# A minibinder against a peptidyl-prolyl cis-trans isomerase

The surface our binder covers, on a peptidyl-prolyl cis-trans isomerase from Chitinophaga caeni, is mostly loops, with a little strand alongside. It mixes greasy side chains with glycines and polar groups. Against it we have a helical minibinder of 78 residues.

Here is the target: MGMKRFVYLLLTVCLCATACKKEESGLYDSPAQASDYEAEIKAYIAKHDIKDVERDPSGIYYKIINPGTGQDAEVIGPDDIPTINFTLTSLDGEKVLNSSNGIPTNFNGRPLKDHIAGWQLGLRKIKKGGIIWLFIPPQYAFGDAGISGLVPANTALFSELKLIDF

And here is the starting binder: MEEFDDVSEEEREKIKKYVKELLKLQKEYEKALEKNEDAKEIEKKLKEVIDSIFGIPPELAKLYKKYYEEIEKEIEKQ

Predicted complex (target, then binder):
């Protein structure tokens, strides 16, 4: 799996603005649920031949690339402020929506509890220095609202997180 | 109808400022790419505004969407 160049090649500028214009014109379905995205996530995993992916009961899929330092290291808590390197990539179209571009950030002191739920779950599965891959239904990310101009509505995400410090 | 009457005018103006900056920088970036010009300074500014937008609380997502649509239309009239 050669995902490393993915982080360094892609611009953070979202090109999905042209793709976000017409969604939800078919109004016959229930609101989206995490299980509605399981097939899309599994297809993405299979497409990239990603082995040993685990499923959380929430419907988030993950793979611990590096668990981080020591069995005795603390797990990050909800009031802790993570400093991370990250990527956010849409599963549909595989566009990089945002990235730290290798420069660690703590989002101006944002505590774990204020991040998207998928990141809250994922960062608690690794220790300091750890790396985790997350496959996140939109219910645990930006939902049906998305972020206009940046993240389309109902977008499932791939995210690589490296927990630098907390 | 959605109500955001507990959102201060300062917060509203901050969100509008982020939308204006995002839309302006995206156009500048697209033009630089078309002209094969160095876009590193634009990319840096885009990163900063994108990070600020990603920090908007989820309960204000619809307010951000409202301002995005309004300002985008205002720019189109130019």
């Amino acid at each position: 799996m050669g995902m490393k160049r993915f982080v360094y090649l892609l611009l953070t500028v979202c090109l999905c603005a042209t793709a976000c214009k017409k969604e939800e014109s078919g109004l016959y379905d229930s609101p989206a649920q995490a299980s509605d995205y399981e097939a899309e996530i599994k297809a993405y995993i299979a497409k990239h031949d990603i082995k040993d992916v685990e499923r959380d009961p929430s419907g988030i899929y993950y793979k611990i690339i590096n668990p981080g330092t020591g069995q005795d290291a603390e797990v990050i808590g909800p009031d802790d402020i993570p400093t991370i390197n990250f990527t956010l990539t849409s599963l549909d179209g595989e566009k990089v929506l945002n990235s730290s571009n290798g420069i660690p950030t703590n989002f101006n002191g944002r505590p774990l509890k204020d991040h998207i739920a998928g990141w809250q779950l994922g960062l608690r599965k690794i220790k300091k220095g750890g790396i985790i891959w997350l496959f996140i239904p939109p219910q645990y990310a930006f939902g049906d609202a998305g972020i206009s101009g940046l993240v389309p509505a109902n977008t499932a995400l791939f995210s690589e997180l490296k927990l630098i410090d907390f | 109808m959605e109500e955001f009457d507990d959102v201060s005018e300062e917060e509203r103006e901050k969100i509008k400022k982020y939308v204006k900056e995002l839309l302006k920088l995206q156009k500048e970036y697209e033009k630089a790419l078309e002209k094969n010009e160095d876009a590193k300074e634009i990319e840096k500014k885009l990163k900063e505004v994108i990070d600020s937008i990603f920090g908007i609380p989820p309960e204000l997502a619809k307010l951000y969407k409202k301002y995005y649509e309004e300002i985008e239309k205002e720019i189109e009239k130019q």

Every structure and every effect on binding that follows is computed, and none is measured. We compare each mutant with the reference, the best design so far, which at first is the starting binder.

## Helices 2 and 3 against the target's loop

We begin in the binder's helix 2, with tyrosines in place of Ile53 and Phe54. Ile53 rests on the target's Leu150, while Phe54 nestles among its Leu88, Asn98, Phe142, Ile147, Leu150 and Val151. According to the structural model, the pair sharply decreases binding, and no reliable placement of the binder emerges. This largely oily patch may resist burying hydroxyl groups, though we cannot separate the two mutations.

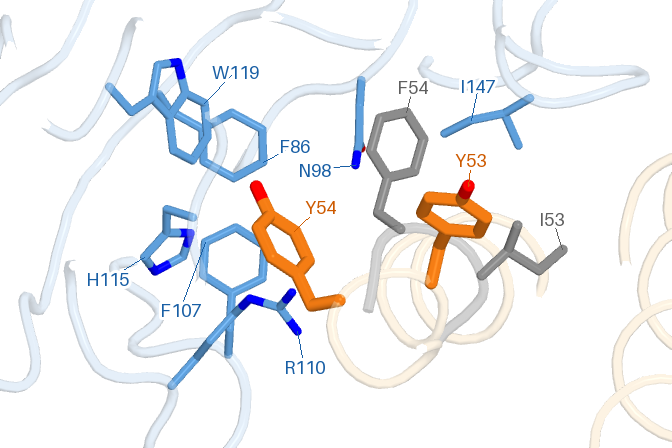
Tyrosines in place of Ile53 and Phe54, overlaid on the reference pose near the target's Asn98, Phe107, Arg110 and Ile147, with old side chains gray, new ones orange and target residues blue. Each close-up shows one of several predicted models, with close polar atoms joined by dashes; the text counts only contacts that most of the models share.

Next comes tyrosine in place of Lys62, a helix 3 residue with no lasting hold on the target. The predicted interaction benefits, and this mutant becomes the reference. Tyr62 hydrogen-bonds to the target's Asp144 and lies against its Ala145. That new foothold seems to outweigh the loss of a hydrogen bond from the binder's Asp51 to the target's Asn98.

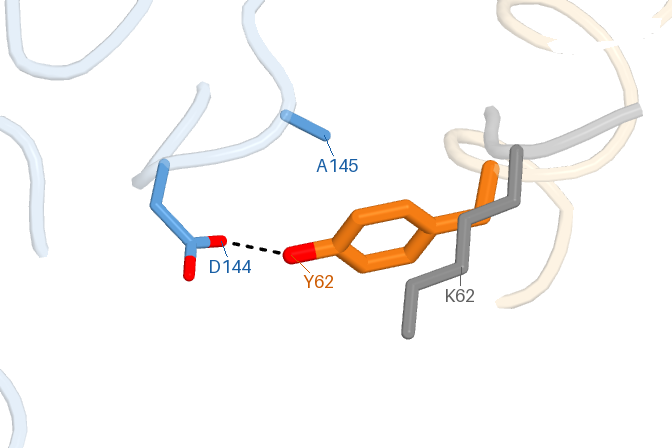
Tyrosine in place of Lys62, with the target's Asp144 and Ala145.

Now take isoleucine in place of Tyr64, which lies against the target's Ile147 and Ser148 and hydrogen-bonds to the Ser148 backbone. This mutant's computed affinity is far lower than the reference's. Ile64 keeps only Ile147, and the binder's Tyr62 loses its grip too, although the Asp51 bond returns. Reaching Ser148 probably takes tyrosine's length and hydroxyl.

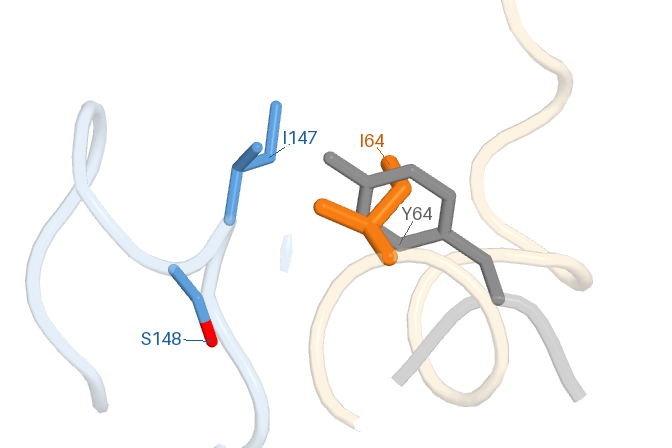
Isoleucine in place of Tyr64, with the target's Ile147 and Ser148.

Consider phenylalanine in place of Leu22, in helix 1, together with leucine in place of Ala61, in helix 3. Leu22 leans on the target's Leu150, and Ala61 only grazes its Ala145. The mutant is expected to gain affinity, so both mutations join Tyr62 in the reference. Phe22 covers Gly149 as well as Leu150, and Leu61 reaches Phe142 and Ile147. The binder's Pro58 also meets the target's Ile116, and Asp51 bonds to Asn98 again. Fuller hydrophobic packing is the likely reason, but neither mutation can be credited alone.

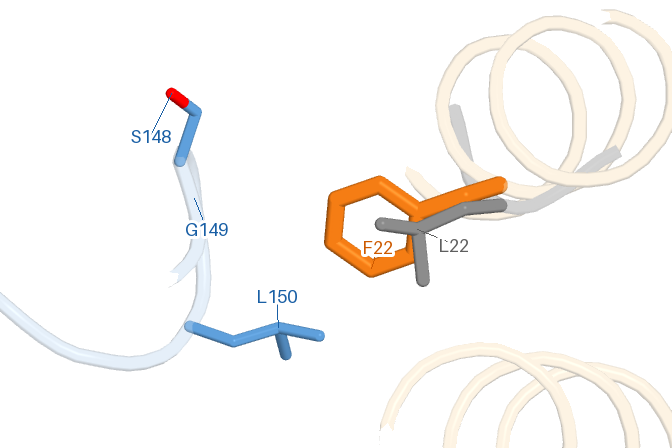
Phenylalanine in place of Leu22, with the target's Ser148, Gly149 and Leu150.

## Helix 3 around the target's Ser148

Further along helix 3, we have asparagine in place of Glu69, which makes no persistent contact. In the model, this leaves binding essentially unaffected, and the reference stands. Asn69 stays clear of the target as well, so the lost charge presumably matters little.

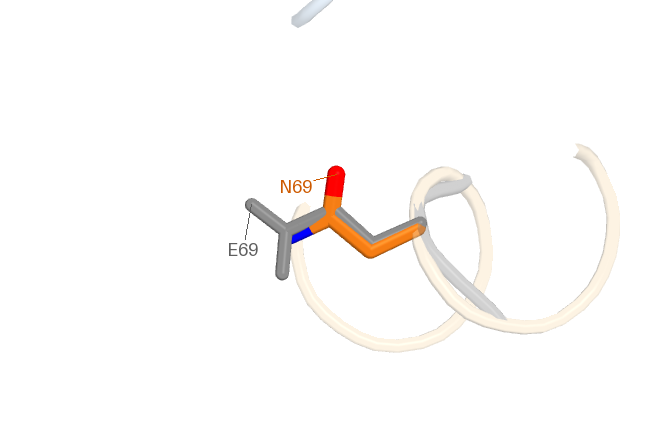
Asparagine in place of Glu69, with the old binder overlaid on the new pose and no target residue close enough to draw.

What about isoleucine in place of Tyr68, whose ring lies on the target's Ser148 and Gly149? The predicted interaction suffers badly. Ile68 just brushes Ser148, the binder shifts, and its Phe22 comes off Gly149. Glycine leaves the backbone exposed, and a broad, flat ring probably covers it better than a short, branched side chain can.

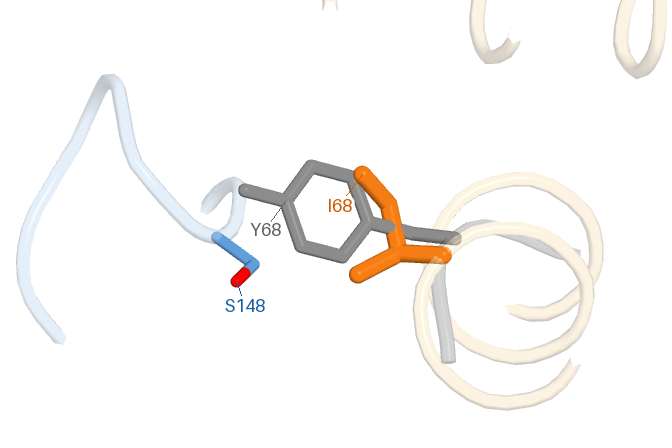
Isoleucine in place of Tyr68 by the target's Ser148, with the old binder overlaid on the new pose.

Another mutant has methionine in place of Tyr64 and threonine in place of Tyr68, replacing both rings that rest on the target's Ser148. Its modelled affinity is much lower than the reference's. Met64 touches only Ile147, without the backbone hydrogen bond, and Thr68 scarcely reaches Ser148. This echoes the isoleucine mutants, though the loss cannot be apportioned between the two sites.

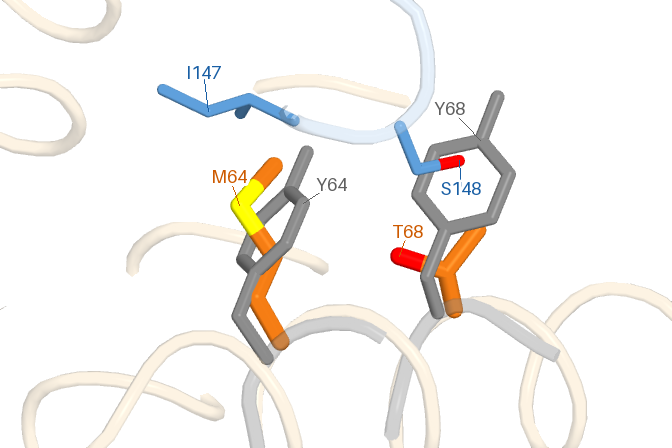
Methionine in place of Tyr64 and threonine in place of Tyr68 by the target's Ile147 and Ser148, with the old binder overlaid on the new pose.

## Helix 1 and the loop facing the target's Arg110

In helix 1, we look at leucines in place of Lys14 and Ala32, neither of which holds on to the target. This mutant is predicted to lose affinity. The leucines make no stable contact either, yet the binder sits differently. The contacts do not explain this result.

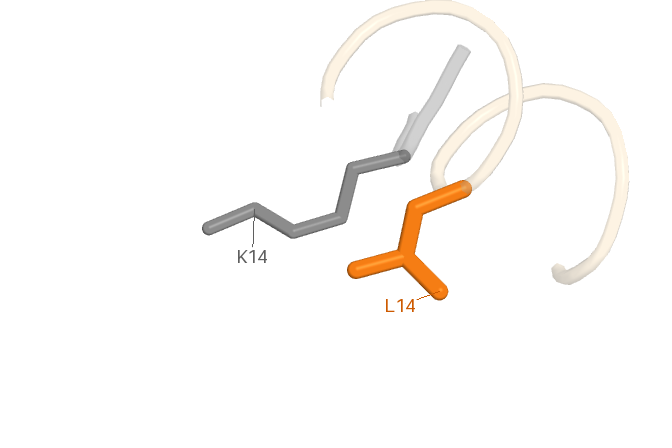
Leucine in place of Lys14, with no target residue close enough to draw.

In the loop after helix 2, take valine in place of Ile56, which skims the target's Arg110. According to the model, binding stays about where it was, and we keep the reference. The pose moves, but Val56 skims Arg110 in the same way, suggesting that the missing methyl group contributes little.

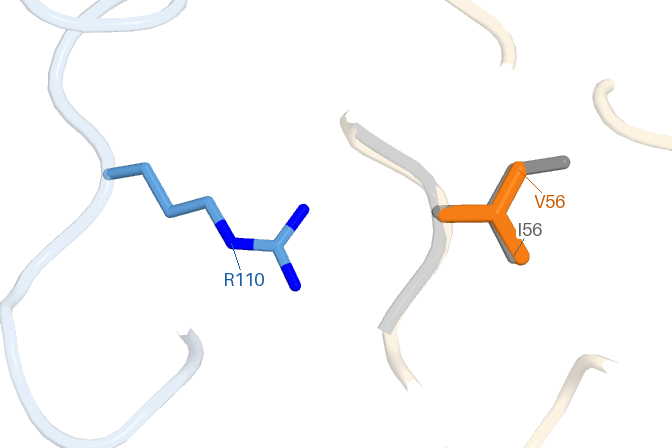
Valine in place of Ile56 by the target's Arg110, with the old binder overlaid on the new pose.

Next door is isoleucine in place of Pro57, which sits against the target's Arg110. The computed interaction is largely unaffected, so proline stays. Ile57 rests on the target's Asp114 instead. The binder's Lys65 settles on Ala145, while its Asp51 lets go of Asn98. These gains and losses may simply cancel.

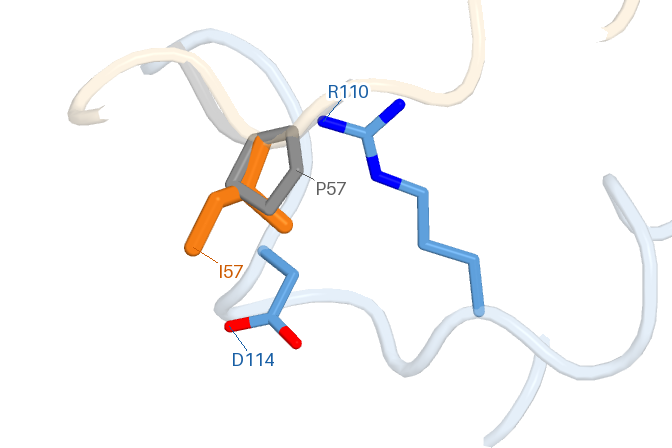
Isoleucine in place of Pro57, with the target's Arg110 and Asp114.

## The edge of the target's loop, from Asp144 to Gly149

Back in helix 3, consider histidine in place of Tyr68, the ring over the target's Ser148 and Gly149. The predicted affinity is lower than the reference's. His68 holds Ser148 but misses Gly149. The setback is milder than with isoleucine, as we might expect if a smaller ring does part of tyrosine's job.

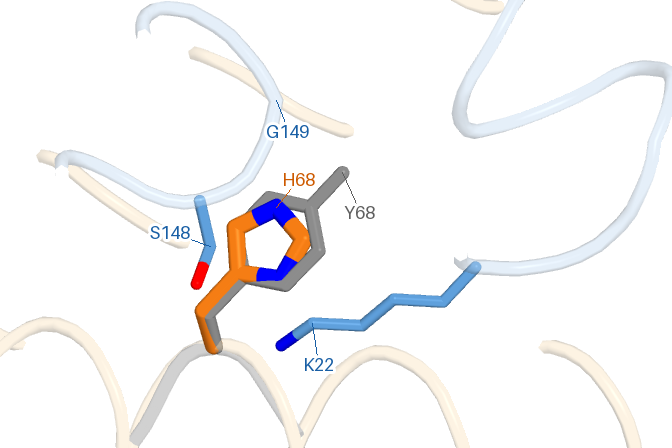
Histidine in place of Tyr68 near the target's Ser148 and Gly149, with the old binder overlaid on the new pose.

Now we pair isoleucine in place of Pro57 with aspartate in place of Lys65. The proline lies on the target's Arg110, and the lysine lightly touches its Asp144, Ala145 and Ser148. The mutant is expected to lose affinity. Ile57 merely grazes Arg110 and Asp114, while Asp65 hydrogen-bonds to both the side chain and backbone of Ser148. Since Ile57 alone changes little, suspicion falls on the aspartate, perhaps because it reverses a charge near Asp144.

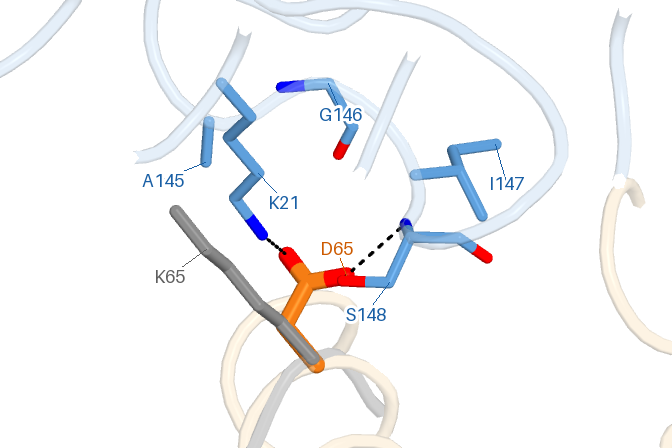
Aspartate in place of Lys65 along the target's Ala145 to Ser148, with the old binder overlaid on the new pose.

Then we have histidine in place of Lys65, changing only that light contact with the target's loop. In the model, this decreases binding. Yet His65 lies against Ala145, Ile147 and Ser148, and hydrogen-bonds to Ser148 and to the backbones of Gly146 and Ser148. So added contacts do not account for the outcome. As with aspartate, losing the positive charge near Asp144 may matter more.

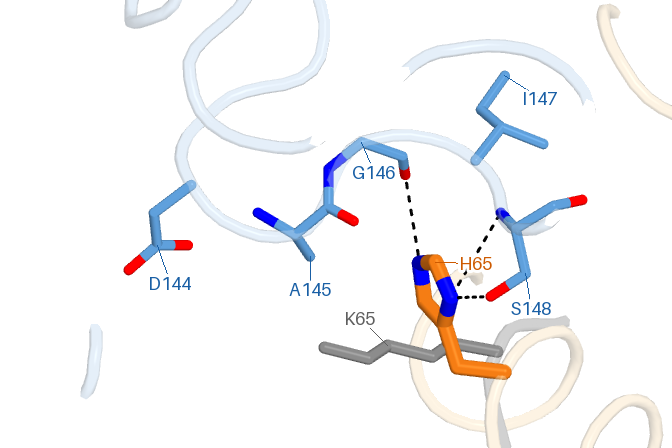
Histidine in place of Lys65, with the target's Asp144 through Ser148.

## The end of helix 2 and its neighbours in helix 3

Take phenylalanine in place of Gly55, whose backbone hydrogen-bonds to the target's Arg110, with leucine in place of Lys65, beside the target's Asp144, Ala145 and Ser148. The modelled interaction suffers severely. Phe55 presses on Phe107 and Arg110 without that bond, Leu65 hardly touches Ser148, and the binder moves. Bulk at the helix end, the lost charge, or both could be responsible.

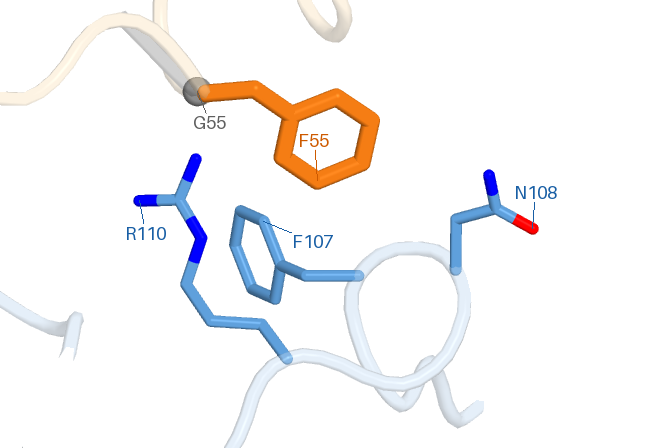
Phenylalanine in place of Gly55 near the target's Phe107 and Arg110, with the old binder overlaid on the new pose.

Now consider tryptophan in place of Phe54 and glutamate in place of Leu61. Both old residues lie on the target's Phe142 and Ile147, with Phe54 also reaching Leu88, Asn98, Leu150 and Val151. The computed affinity is far below the reference's. Trp54 gains a backbone hydrogen bond to Arg110 but gives up Leu150 and Val151, and Glu61 finds no lasting partner. The binder shifts, its Asp51 leaving Asn98 and its Pro58 leaving Ile116. An oversized ring and a charge facing oily residues are both plausible causes.

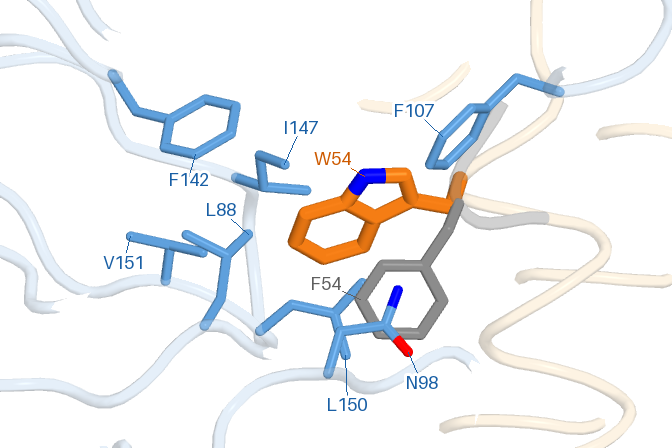
Tryptophan in place of Phe54, among the target's Leu88, Asn98, Phe107, Phe142, Ile147, Leu150 and Val151.

We also have histidine in place of Ile53, which touches the target's Leu150, with asparagine in place of Leu61, which touches its Phe142 and Ile147. This mutant is predicted to lose a great deal of affinity, and its position on the target is uncertain. Polar groups probably suit these greasy partners poorly, although either mutation could dominate.

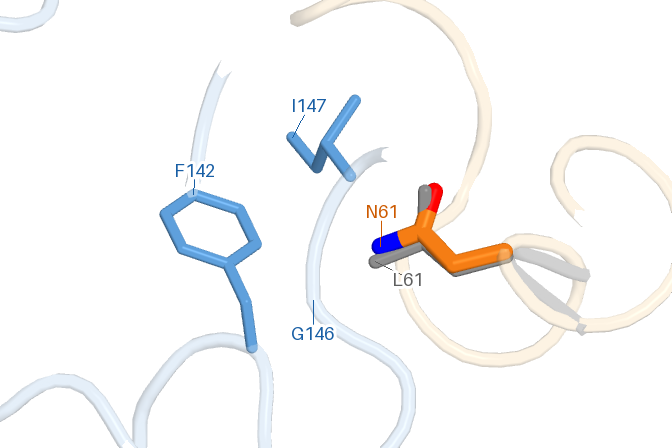
Asparagine in place of Leu61, overlaid on the reference pose near the target's Phe142, Gly146 and Ile147.

## The interface as a whole

The best design carries phenylalanine in place of Leu22, leucine in place of Ala61 and tyrosine in place of Lys62. It is predicted to bind better than the starting binder, and its interface is modelled with confidence.

Its sequence is: MEEFDDVSEEEREKIKKYVKEFLKLQKEYEKALEKNEDAKEIEKKLKEVIDSIFGIPPELLYLYKKYYEEIEKEIEKQ

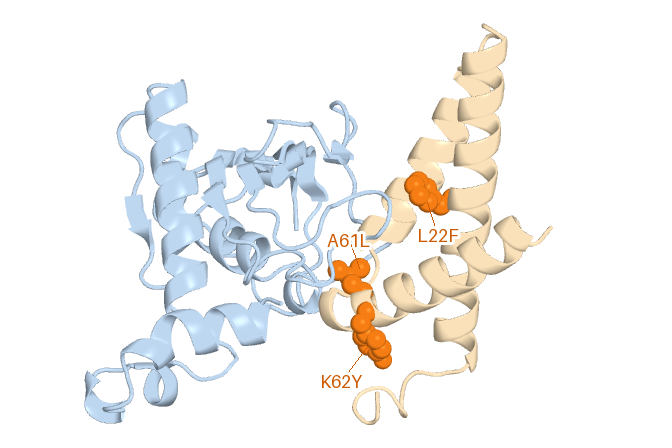
The final complex, with the target pale blue, the binder pale orange and side chains that differ from the start as orange spheres.

So what does this target want? The predictions favor hydrophobic cover for its Phe142, Ile147 and Leu150, supplied by the binder's Phe22, Ile50, Ile53, Phe54 and Leu61. They disfavor polar or charged replacements at positions 53 and 61 and larger rings at 54, though that evidence comes entirely from paired mutations.

Along the target's Ser148 and Gly149, the predictions favor tyrosines at binder positions 64 and 68, one bonding to the backbone and the other lying over it. Smaller or nonaromatic substitutes fare worse. Near the target's Asp144, they favor tyrosine at 62 and lysine at 65, even over residues at 65 that form more hydrogen bonds.

On the polar rim, the binder's Lys47 and Asp51 bond to the target's Asn98, and Gly55 to its Arg110. Binder positions 56, 57 and 69 tolerate the substitutions tried, so the predictions leave some freedom there.